Designing a minibinder for a putative lumazine-binding protein from Sphingobacterium

Target sequence: MNKIIATIATVFTLAFGLNASAAENANPLKKLDSKAIALTYLQTISTGNTLYNKYLYTSDFEYSNSVNNQTSNRSEYLAFLKANKGLVYNCKTTYEIMDQAGTTAVGKATMKFEKFTRIDYITMIQTQDGWKVSKVVTTYP

Starting binder, 78 residues: MSLEEAVEVIRAQIEKEAEEKGDPAGRIRILKAEKEGNFYKFYLENPKGRRFSVKLHKDFEPNLLRQEFMQFLIIYSS

Folding the sequences together gives this model.
């Protein structure tokens, strides 16, 4: 009786711990390939959807644009995206893979607005927790 | 939009951020603004005296101009 109760309590504690830990650490993007990650990034930027932002970026992520010398780290960039939550770009979007070799991929996202075009070059790496964006460079052709 | 309109959009965003933060970063000052090709270049100074410049596309709509400028507010208000 006591051994069975202790075993059940141990299993229950492990199940709760495993379930809670898995739920807190579960990455809904883990099985996506690099193209799907890049498209998720593009949707995030163009629609102000912040739901997946904590899963998209590496810890050493860096953002920059070609006309300015400043860079944003992951924390600064996520704060920027949070500030822009719900804001939808009025643009047409397209994506193309530029290259993929092993655990590294580079893609090109084009956002065509009425009077200008924005291009993001997206560098991605495959981690143990799935593909993530490690660098973005924006330019205005 | 005109350079003058862009300056006012940027100024309004600076004031909004200072009010929302209870002025913890103080107010970024606009020292100068000028057109440089397809961009408006803003010369700015944060409350700690750090000077920087920001180029924003002249054809950004006001909401996009505010959004893109916010990224620099985050970098330079810390």
């Amino acid at each position: 009786m006591n051994k069975i109760i202790a075993t059940i309590a141990t299993v229950f504690t492990l199940a709760f711990g495993l379930n809670a830990s898995a739920a807190e650490n579960a990455n809904p993007l883990k099985k996506l390939d690099s193209k799907a990650i890049a498209l998720t990034y593009l949707q995030t930027i163009s629609t102000g959807n912040t739901l997946y932002n904590k899963y998209l970026y590496t810890s050493d992520f860096e953002y920059s644009n070609s006309v300015n010398n400043q860079t944003s780290n992951r924390s600064e960039y996520l704060a920027f995206l949070k500030a822009n939550k719900g804001l939808v770009y009025n643009c047409k979007t397209t994506y193309e893979i530029m290259d993929q070799a092993g655990t590294t991929a580079v893609g090109k996202a084009t956002m065509k607005f009425e009077k200008f075009t924005r291009i993001d070059y997206i560098t991605m790496i495959q981690t143990q927790d799935g593909w993530k964006v490690s660098k973005v460079v924006t330019t205005y052709p | 939009m005109s350079l003058e309109e862009a300056v006012e959009v940027i100024r309004a965003q600076i004031e909004k951020e200072a009010e929302e933060k209870g002025d913890p970063a103080g107010r970024i000052r606009i020292l100068k603004a000028e057109k440089e090709g397809n961009f408006y270049k803003f010369y700015l100074e944060n409350p700690k005296g750090r000077r920087f410049s920001v180029k924003l596309h002249k054809d950004f709509e006001p909401n996009l101009l505010r959004q893109e400028f916010m990224q620099f507010l985050i970098i330079y208000s810390s």

The site on the target combines a helical face (Glu76, Ala79, Phe80, Ala83, Asn84), strand residues (Tyr63, Asn65, Arg118) and loops that include Val67, Asn68, Gln70, Ser72, Leu87, Tyr89, Asn90, Phe113, Phe116 and Tyr140. The binder meets it mainly with its second helix, its third strand and the loop between them. All structures and outcomes here are computed, and none has been measured.

Each candidate carries one or more replacements in the binder and is compared with the incumbent, the best design so far.

1. What does Gln67Val + Glu68Trp do to the starting design? Computed binding goes down sharply. In the binder's second helix, Val67 keeps glutamine's contacts with target Asn84 and Leu87 and adds Phe80. Trp68 rests against target Arg118 but cannot form the salt bridge that glutamate made. Binder Gln71 also loses its hydrogen bond to target Ser72. The missing charge pair is a plausible cause, though neither replacement is tested alone.

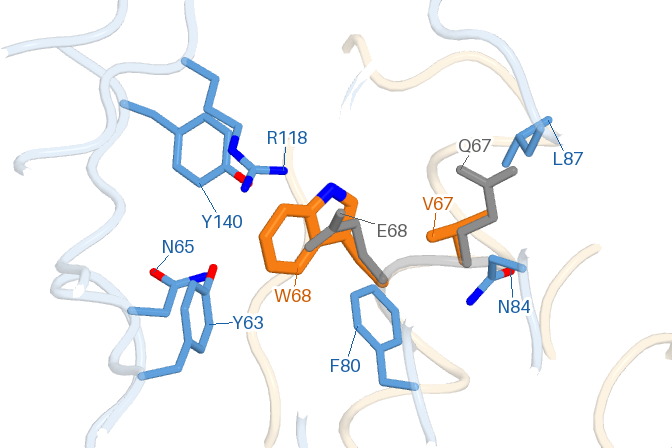
Glu68Trp and Gln67Val near target Phe80, Asn84, Leu87 and Arg118, with old side chains gray, new ones orange and target residues blue. Dashes in these pictures mark polar contacts in a single prediction; the discussion ignores those that don't recur across predictions.

2. How does Val54Tyr + Glu68Trp + Met70Asn + Tyr76Ser fare? It ranks far worse. Tyr54, in the third strand, makes fuller contact with target Asn68 than valine did. In the helix, however, Trp68 gives up the salt bridge to target Arg118, Asn70 only grazes target Ala83, and Ser76 loses tyrosine's hydrogen bond and contact with target Gln70. Several attachments weaken together, so no one replacement can be blamed.

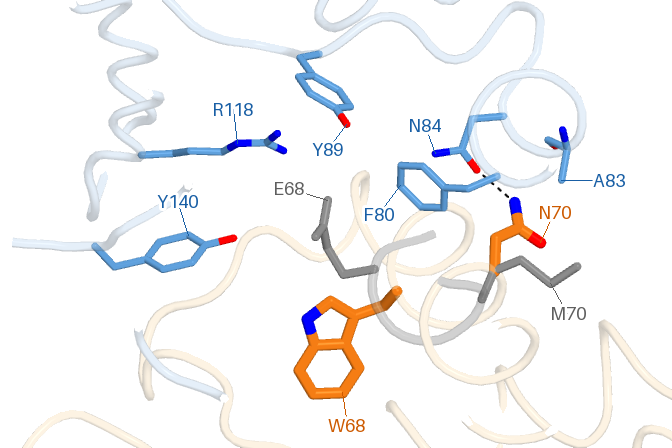
Glu68Trp and Met70Asn, with target Phe80, Ala83, Tyr89 and Arg118.

3. What follows from Gln67Arg + Gln71Asn + Ile74Phe + Tyr76Arg, all in the second helix? The set is predicted to be very damaging. Long Arg67 reaches new hydrogen bonds with target Tyr89 and the backbone of Ile45. Shorter Asn71 keeps target Phe80 but loses Tyr63 and Ser72, Phe74 trades target Glu76 for Ala83, and Arg76 loses the hydrogen bond to target Gln70. The losses along the helix may outweigh the new bonds.

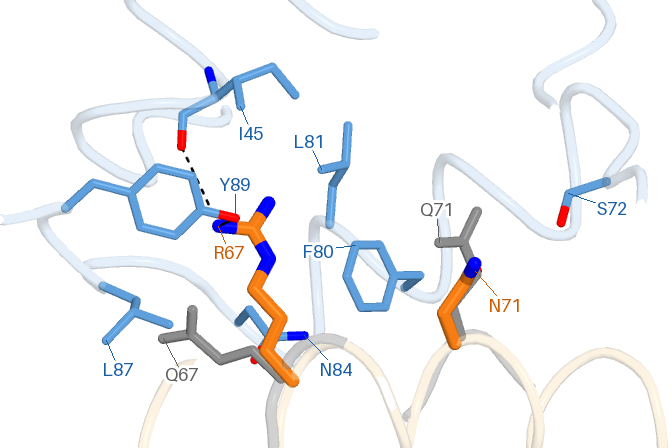
Gln67Arg and Gln71Asn, with target Ile45, Ser72, Phe80, Asn84 and Tyr89.

4. What is the effect of Gln67Asn + Gln71Leu? The pair is predicted to improve binding and becomes the incumbent. Asn67 hydrogen-bonds to target Asn84 and Tyr89, which the longer glutamine did not, and adds contact with Phe80. Leu71 gives up the hydrogen bond to target Ser72 but stays against Tyr63 and Phe80, rings that suit a hydrophobic side chain. Binder Ser53 loses its backbone bond to target Gln70. The gain belongs to the pair as a whole.

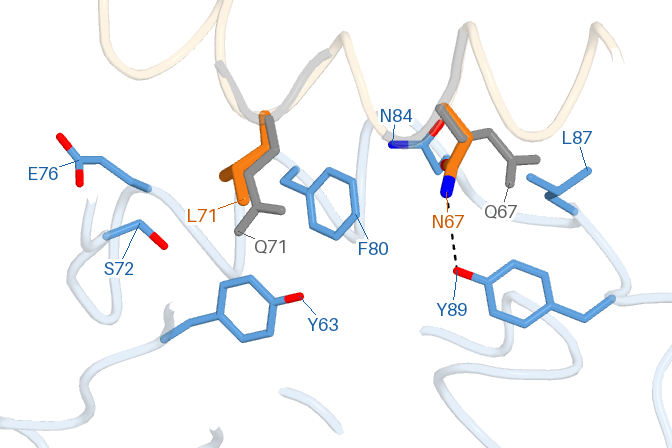
Gln67Asn and Gln71Leu, with target Tyr63, Ser72, Phe80, Asn84 and Tyr89.

5. Where does Leu64Glu leave the design? Computed binding goes up, and this candidate takes over as the incumbent. Leucine lay against target Tyr89, Phe113 and Phe116. From the same spot in the second helix, glutamate keeps Tyr89 and Phe113 and adds a hydrogen bond to the backbone of target Asn90. Binder Asp59 now touches target Phe116, binder Phe60 reaches target Phe113, and binder Ser53 regains its backbone bond. Glutamate probably fits because its carbon stem can lie along the rings while its tip reaches a polar partner.

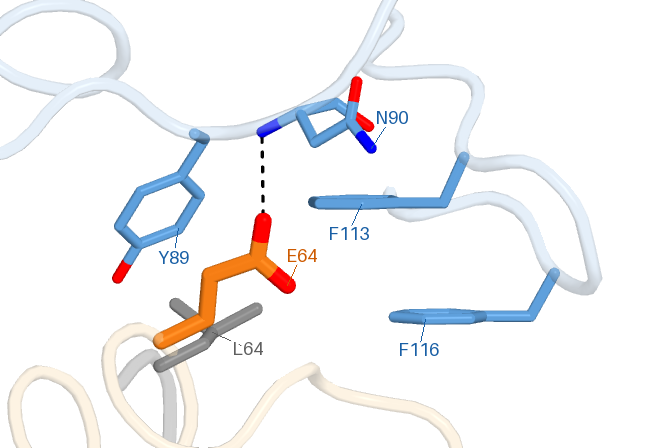
Leu64Glu, with target Tyr89, Asn90, Phe113 and Phe116.

6. What happens with Lys55Leu, in the third strand? It is predicted to be tolerated without a gain, so the incumbent stays. Leucine loses lysine's contact with target Val67, and binder Ser53 loses its bond to target Gln70. The backbone hydrogen bond from position 55 to target Asn68 survives, which may explain why the side chain matters little.

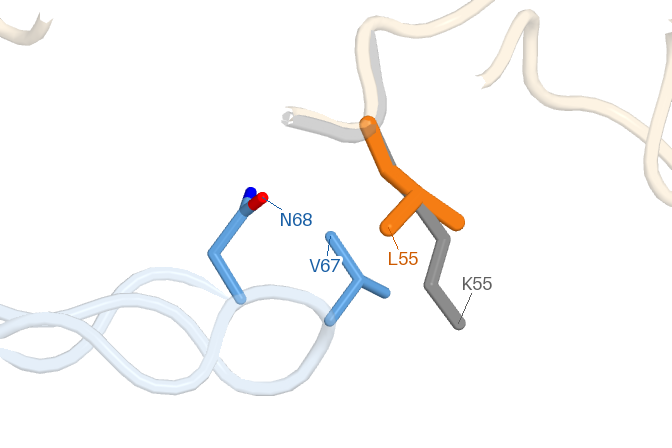
Lys55Leu, with target Val67 and Asn68.

7. How does Leu71Gln, which restores the starting residue, compare? It ranks about the same and is not kept. In the incumbent, leucine touches target Tyr63, Tyr77 and Phe80. Glutamine loses Tyr77 but recovers the hydrogen bond to target Ser72, apparently an even trade. This hints that Asn67 supplied the gain in candidate 4, although position 64 has changed since then.

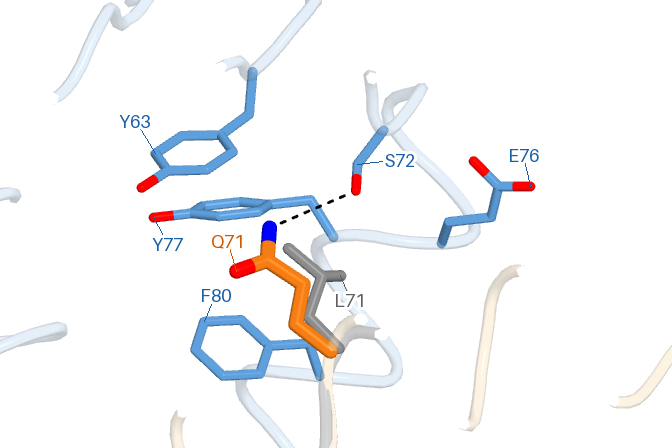
Leu71Gln, with target Tyr63, Ser72, Tyr77 and Phe80.

8. What comes of Ser53Tyr + Arg66Trp + Glu68Val + Leu71Ile? The candidate ranks far lower, and the prediction cannot place it reliably on the target. In the incumbent, binder Ser53 bonds through its backbone to target Gln70, Arg66 grazes target Leu87, Glu68 bonds to target Tyr89 and Arg118, and Leu71 lies among the target's rings. Valine cannot make glutamate's polar bonds, and the added aromatic bulk may be hard to fit, but there are no new contacts to check this against.

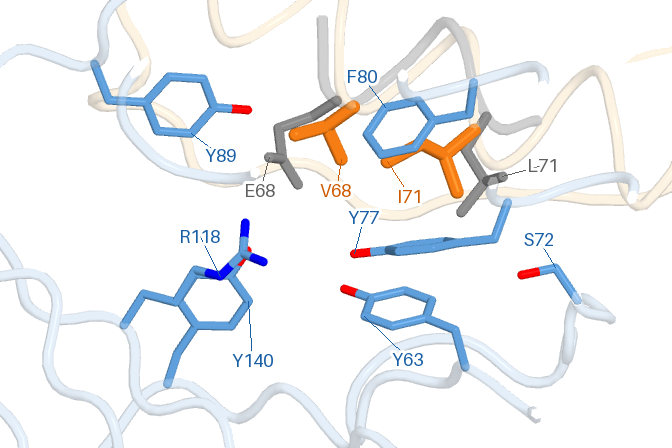
Leu71Ile and Glu68Val laid onto the incumbent's pose, with target Tyr63, Phe80, Tyr89 and Arg118.

9. What does Phe39Trp + Asp59Val change? It is predicted to impair binding severely. Trp39, in the second strand, still touches target Val67 and Tyr140, and Val59, in the loop, still touches target Lys115 and Phe116. The differences lie nearby: binder His57 loses target Phe116 and Tyr140, binder Ser53 loses its backbone bond, and binder Glu61 comes close to the like-charged target Glu114. Despite some new contacts from the helix, the bulkier side chains may unsettle this end of the interface.

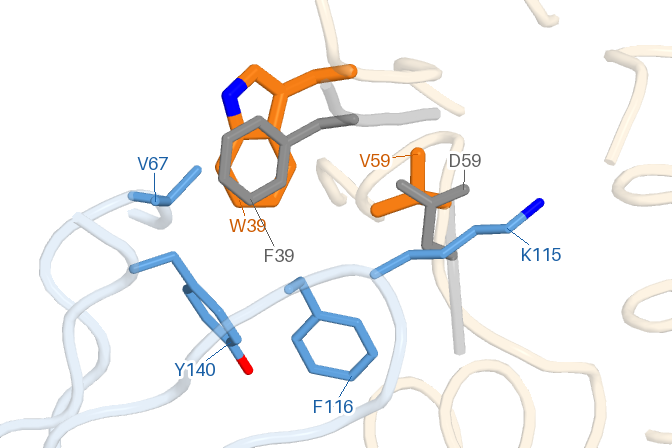
Phe39Trp and Asp59Val, with target Val67, Lys115, Phe116 and Tyr140.

10. How does the design respond to Val54Ile? Computed binding holds about level, and the incumbent stays. Valine in this strand position only brushes target Asn68, and isoleucine brushes Asn68 and Gln70, so the extra carbon finds little to do. Binder Met70 loses contact with target Ala83 at no evident cost.

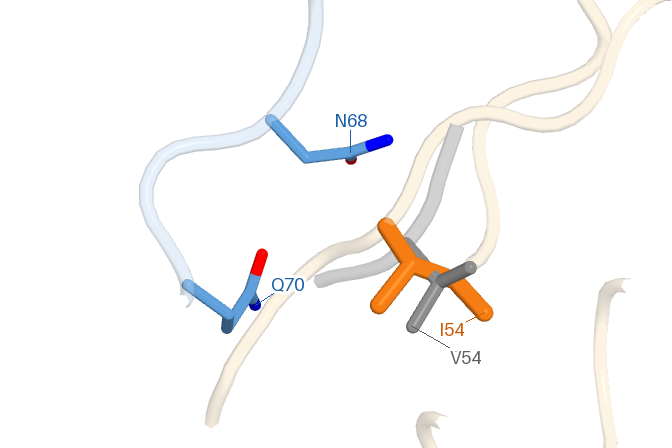
Val54Ile, with target Asn68 and Gln70.

11. What is the outcome of Asp59Ala? The rank is essentially unchanged, and the replacement is not carried forward. Alanine keeps the loop's contact with target Phe116 and lets go of Lys115. Aspartate made no salt bridge with that lysine, which may be why its charge is dispensable.

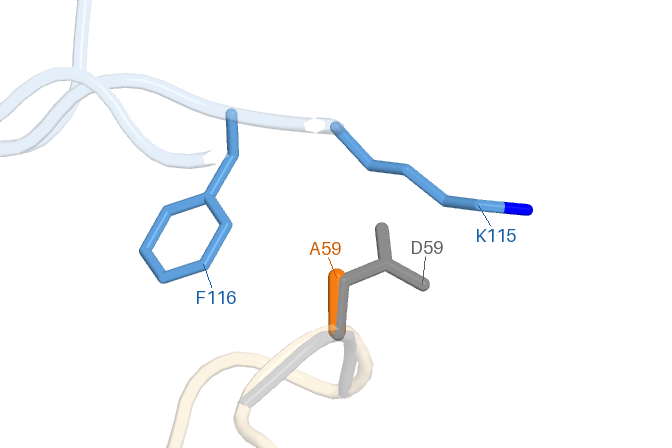
Asp59Ala, with target Lys115 and Phe116.

12. What about Glu61Asn, in the same loop? This candidate ranks far worse, with no dependable placement on the target. In the incumbent, glutamate touches and hydrogen-bonds to target Asn90. Asparagine is shorter and uncharged, but without a trustworthy structure the contacts cannot explain the fall.

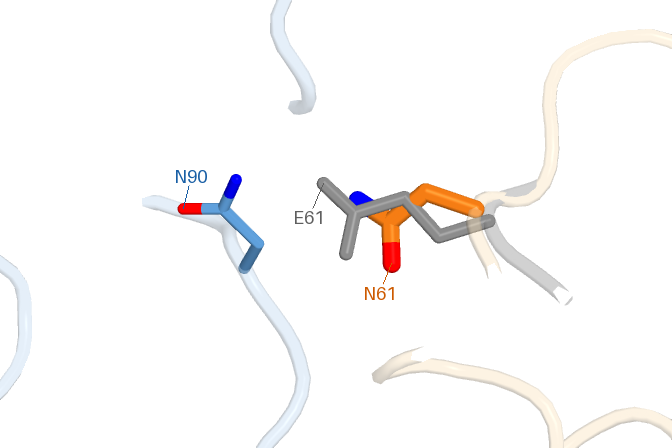
Glu61Asn laid onto the incumbent's pose, with target Asn90.

13. How does Phe39Leu fare? It is predicted to be neutral, leaving the incumbent in place. Leucine keeps target Val67 but no longer reaches Tyr140, and binder Leu71 slips away from target Tyr77. A smaller hydrophobic side chain seems sufficient in this strand position.

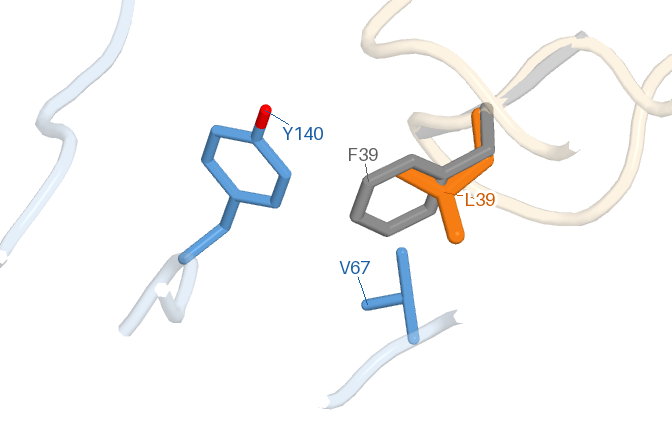
Phe39Leu, with target Val67 and Tyr140.

14. What does Glu64Asp do? Computed binding goes down. Aspartate keeps the contacts with target Tyr89 and Phe113 and the hydrogen bond to the Asn90 backbone, and now lies against Asn90 too. Around it, binder Phe60 loses target Tyr140, binder Asn63 loses target Leu87, and binder Glu61 nears the like-charged target Glu114. Making the same bond with a shorter side chain probably shifts the helix and loop, suggesting that length matters as well as charge.

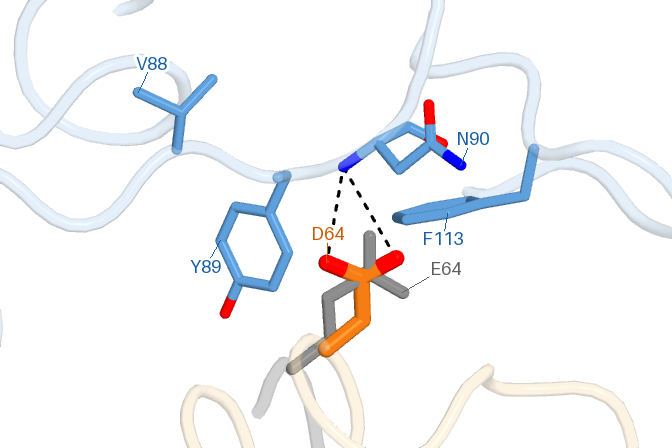
Glu64Asp, with target Val88, Tyr89, Asn90 and Phe113.

15. What results from Glu61Ser? It ranks about level with the incumbent, which stays. Serine loses the hydrogen bond to target Asn90 and has no lasting contact with the target, while binder Asn63 loses target Leu87. Since the bond can go without cost, its loss alone is unlikely to explain the asparagine result in candidate 12.

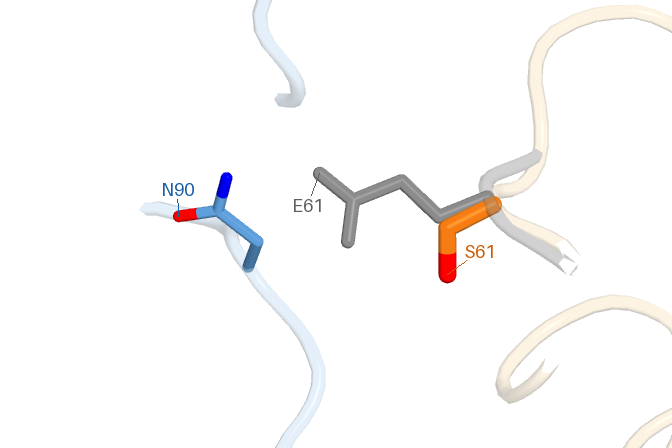
Glu61Ser, with target Asn90.

16. How does Arg11Ala + Val54Ala + Asn67Gly + Phe72Tyr compare? The set is predicted to be advantageous and becomes the incumbent. Position 11, in the first helix, has no lasting target contact before or after, and Ala54 grazes target Asn68 as valine did. Gly67 gives up asparagine's side-chain bonds to target Asn84 and Tyr89 but bonds to Asn84 through its backbone. Phe72 simply lay against target Asn68 and Gln70, whereas Tyr72 keeps Gln70 and hydrogen-bonds to Asn65 and Asn68. Binder Lys55 gains a bond to the backbone of target Val67. A hydroxyl suits this amide-rich patch, but no replacement can be credited separately.

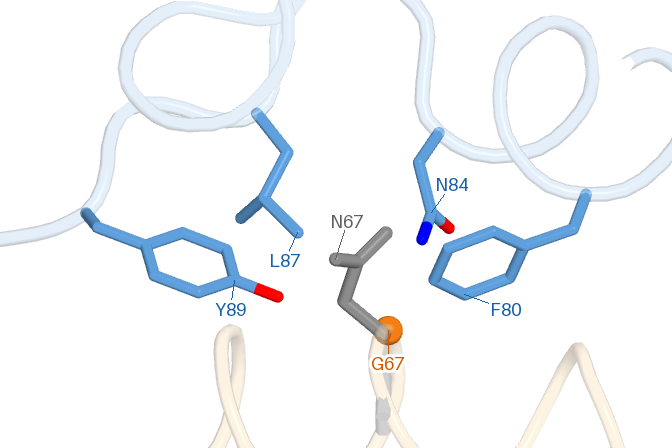
Asn67Gly, with target Phe80, Asn84, Leu87 and Tyr89.

17. What follows from His57Arg + Glu64Met + Leu71Ile + Tyr76Ser? Computed binding falls steeply. Arg57 keeps histidine's contacts with target Phe116 and Tyr140. Met64 still lies against target Tyr89 and Phe113 but lacks the bond to the Asn90 backbone. Ile71 trades target Tyr63 for Tyr77, and Ser76 loses its hold on target Gln70. Binder Ser53 and Glu61 also lose their hydrogen bonds. Losing polar anchors at both ends of the helix is a likely explanation.

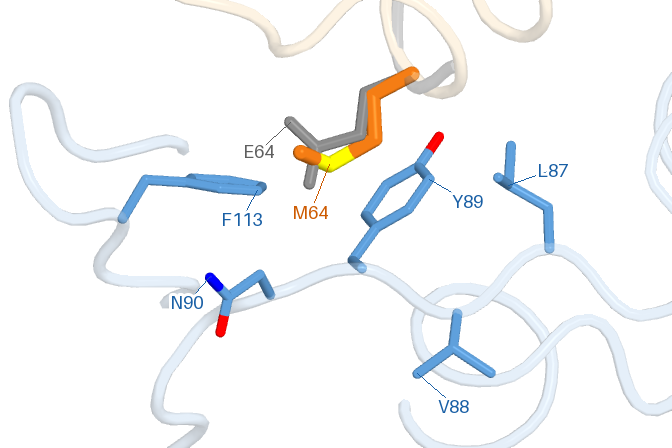
Glu64Met, with target Leu87, Tyr89, Asn90 and Phe113.

18. What is the effect of Ser53Asn + Phe60Trp + Ile74Phe + Ile75Leu? It ranks far lower and yields no reliable model of the complex. In the incumbent, binder Ser53 bonds through its backbone to target Gln70, Phe60 sits among target Phe113, Phe116 and Tyr140, Ile74 covers target Glu76, Ala79 and Phe80, and Ile75 touches target Ser72. Larger side chains at 60 and 74 may crowd these surfaces, but no new contacts are available to confirm it.

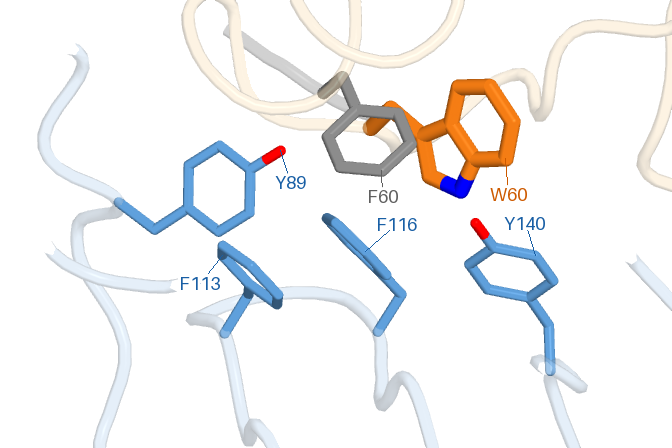
Phe60Trp laid out with target Tyr89, Phe113, Phe116 and Tyr140.

The best design overall is candidate 16, which ranks far better than the start and has a confidently predicted interface. It differs from the start by Arg11Ala + Val54Ala + Leu64Glu + Gln67Gly + Gln71Leu + Phe72Tyr.

Final sequence: MSLEEAVEVIAAQIEKEAEEKGDPAGRIRILKAEKEGNFYKFYLENPKGRRFSAKLHKDFEPNELRGEFMLYLIIYSS

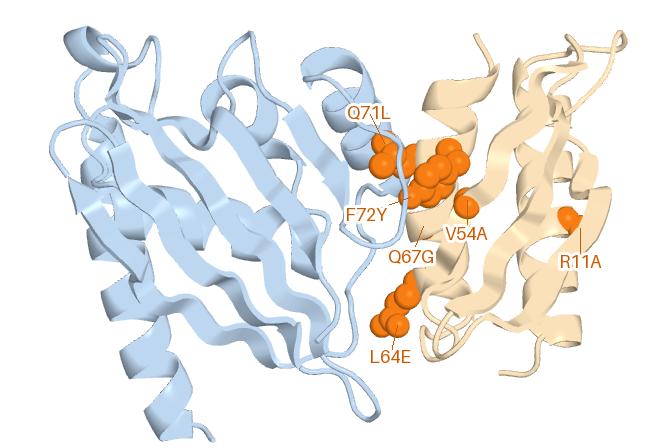
The whole final complex, with the target pale blue, the binder pale orange and the side chains that differ from the start as orange spheres.

The predictions favor a binder whose second helix combines hydrophobic contact with well-placed polar groups. The clearest preference is glutamate at binder position 64, lying along target Tyr89 and Phe113 and reaching the Asn90 backbone, where both leucine and aspartate rank lower. The best design also has Glu68 paired with target Arg118, Tyr72 bonded to target Asn65 and Asn68, and Tyr76 bonded to target Gln70. Position 67 does best with glycine or asparagine facing target Asn84, though each arrived with other replacements.

Binder Phe60 covers the target's Phe113, Phe116 and Tyr140 cluster, with His57 beside it. Ile74 and either leucine or glutamine at 71 cover target Phe80, while the third strand adds backbone hydrogen bonds to target Asn68 and Gln70. There is some latitude at binder positions 39, 54, 55 and 59, where modest aliphatic side chains are predicted to be tolerated, and serine is accepted at 61.

The predictions argue against aspartate at binder position 64 and asparagine at 61. They also discourage removing Glu68 or Tyr76 and placing larger aromatics at 39, 60 or 74, although those warnings rest on combined replacements only.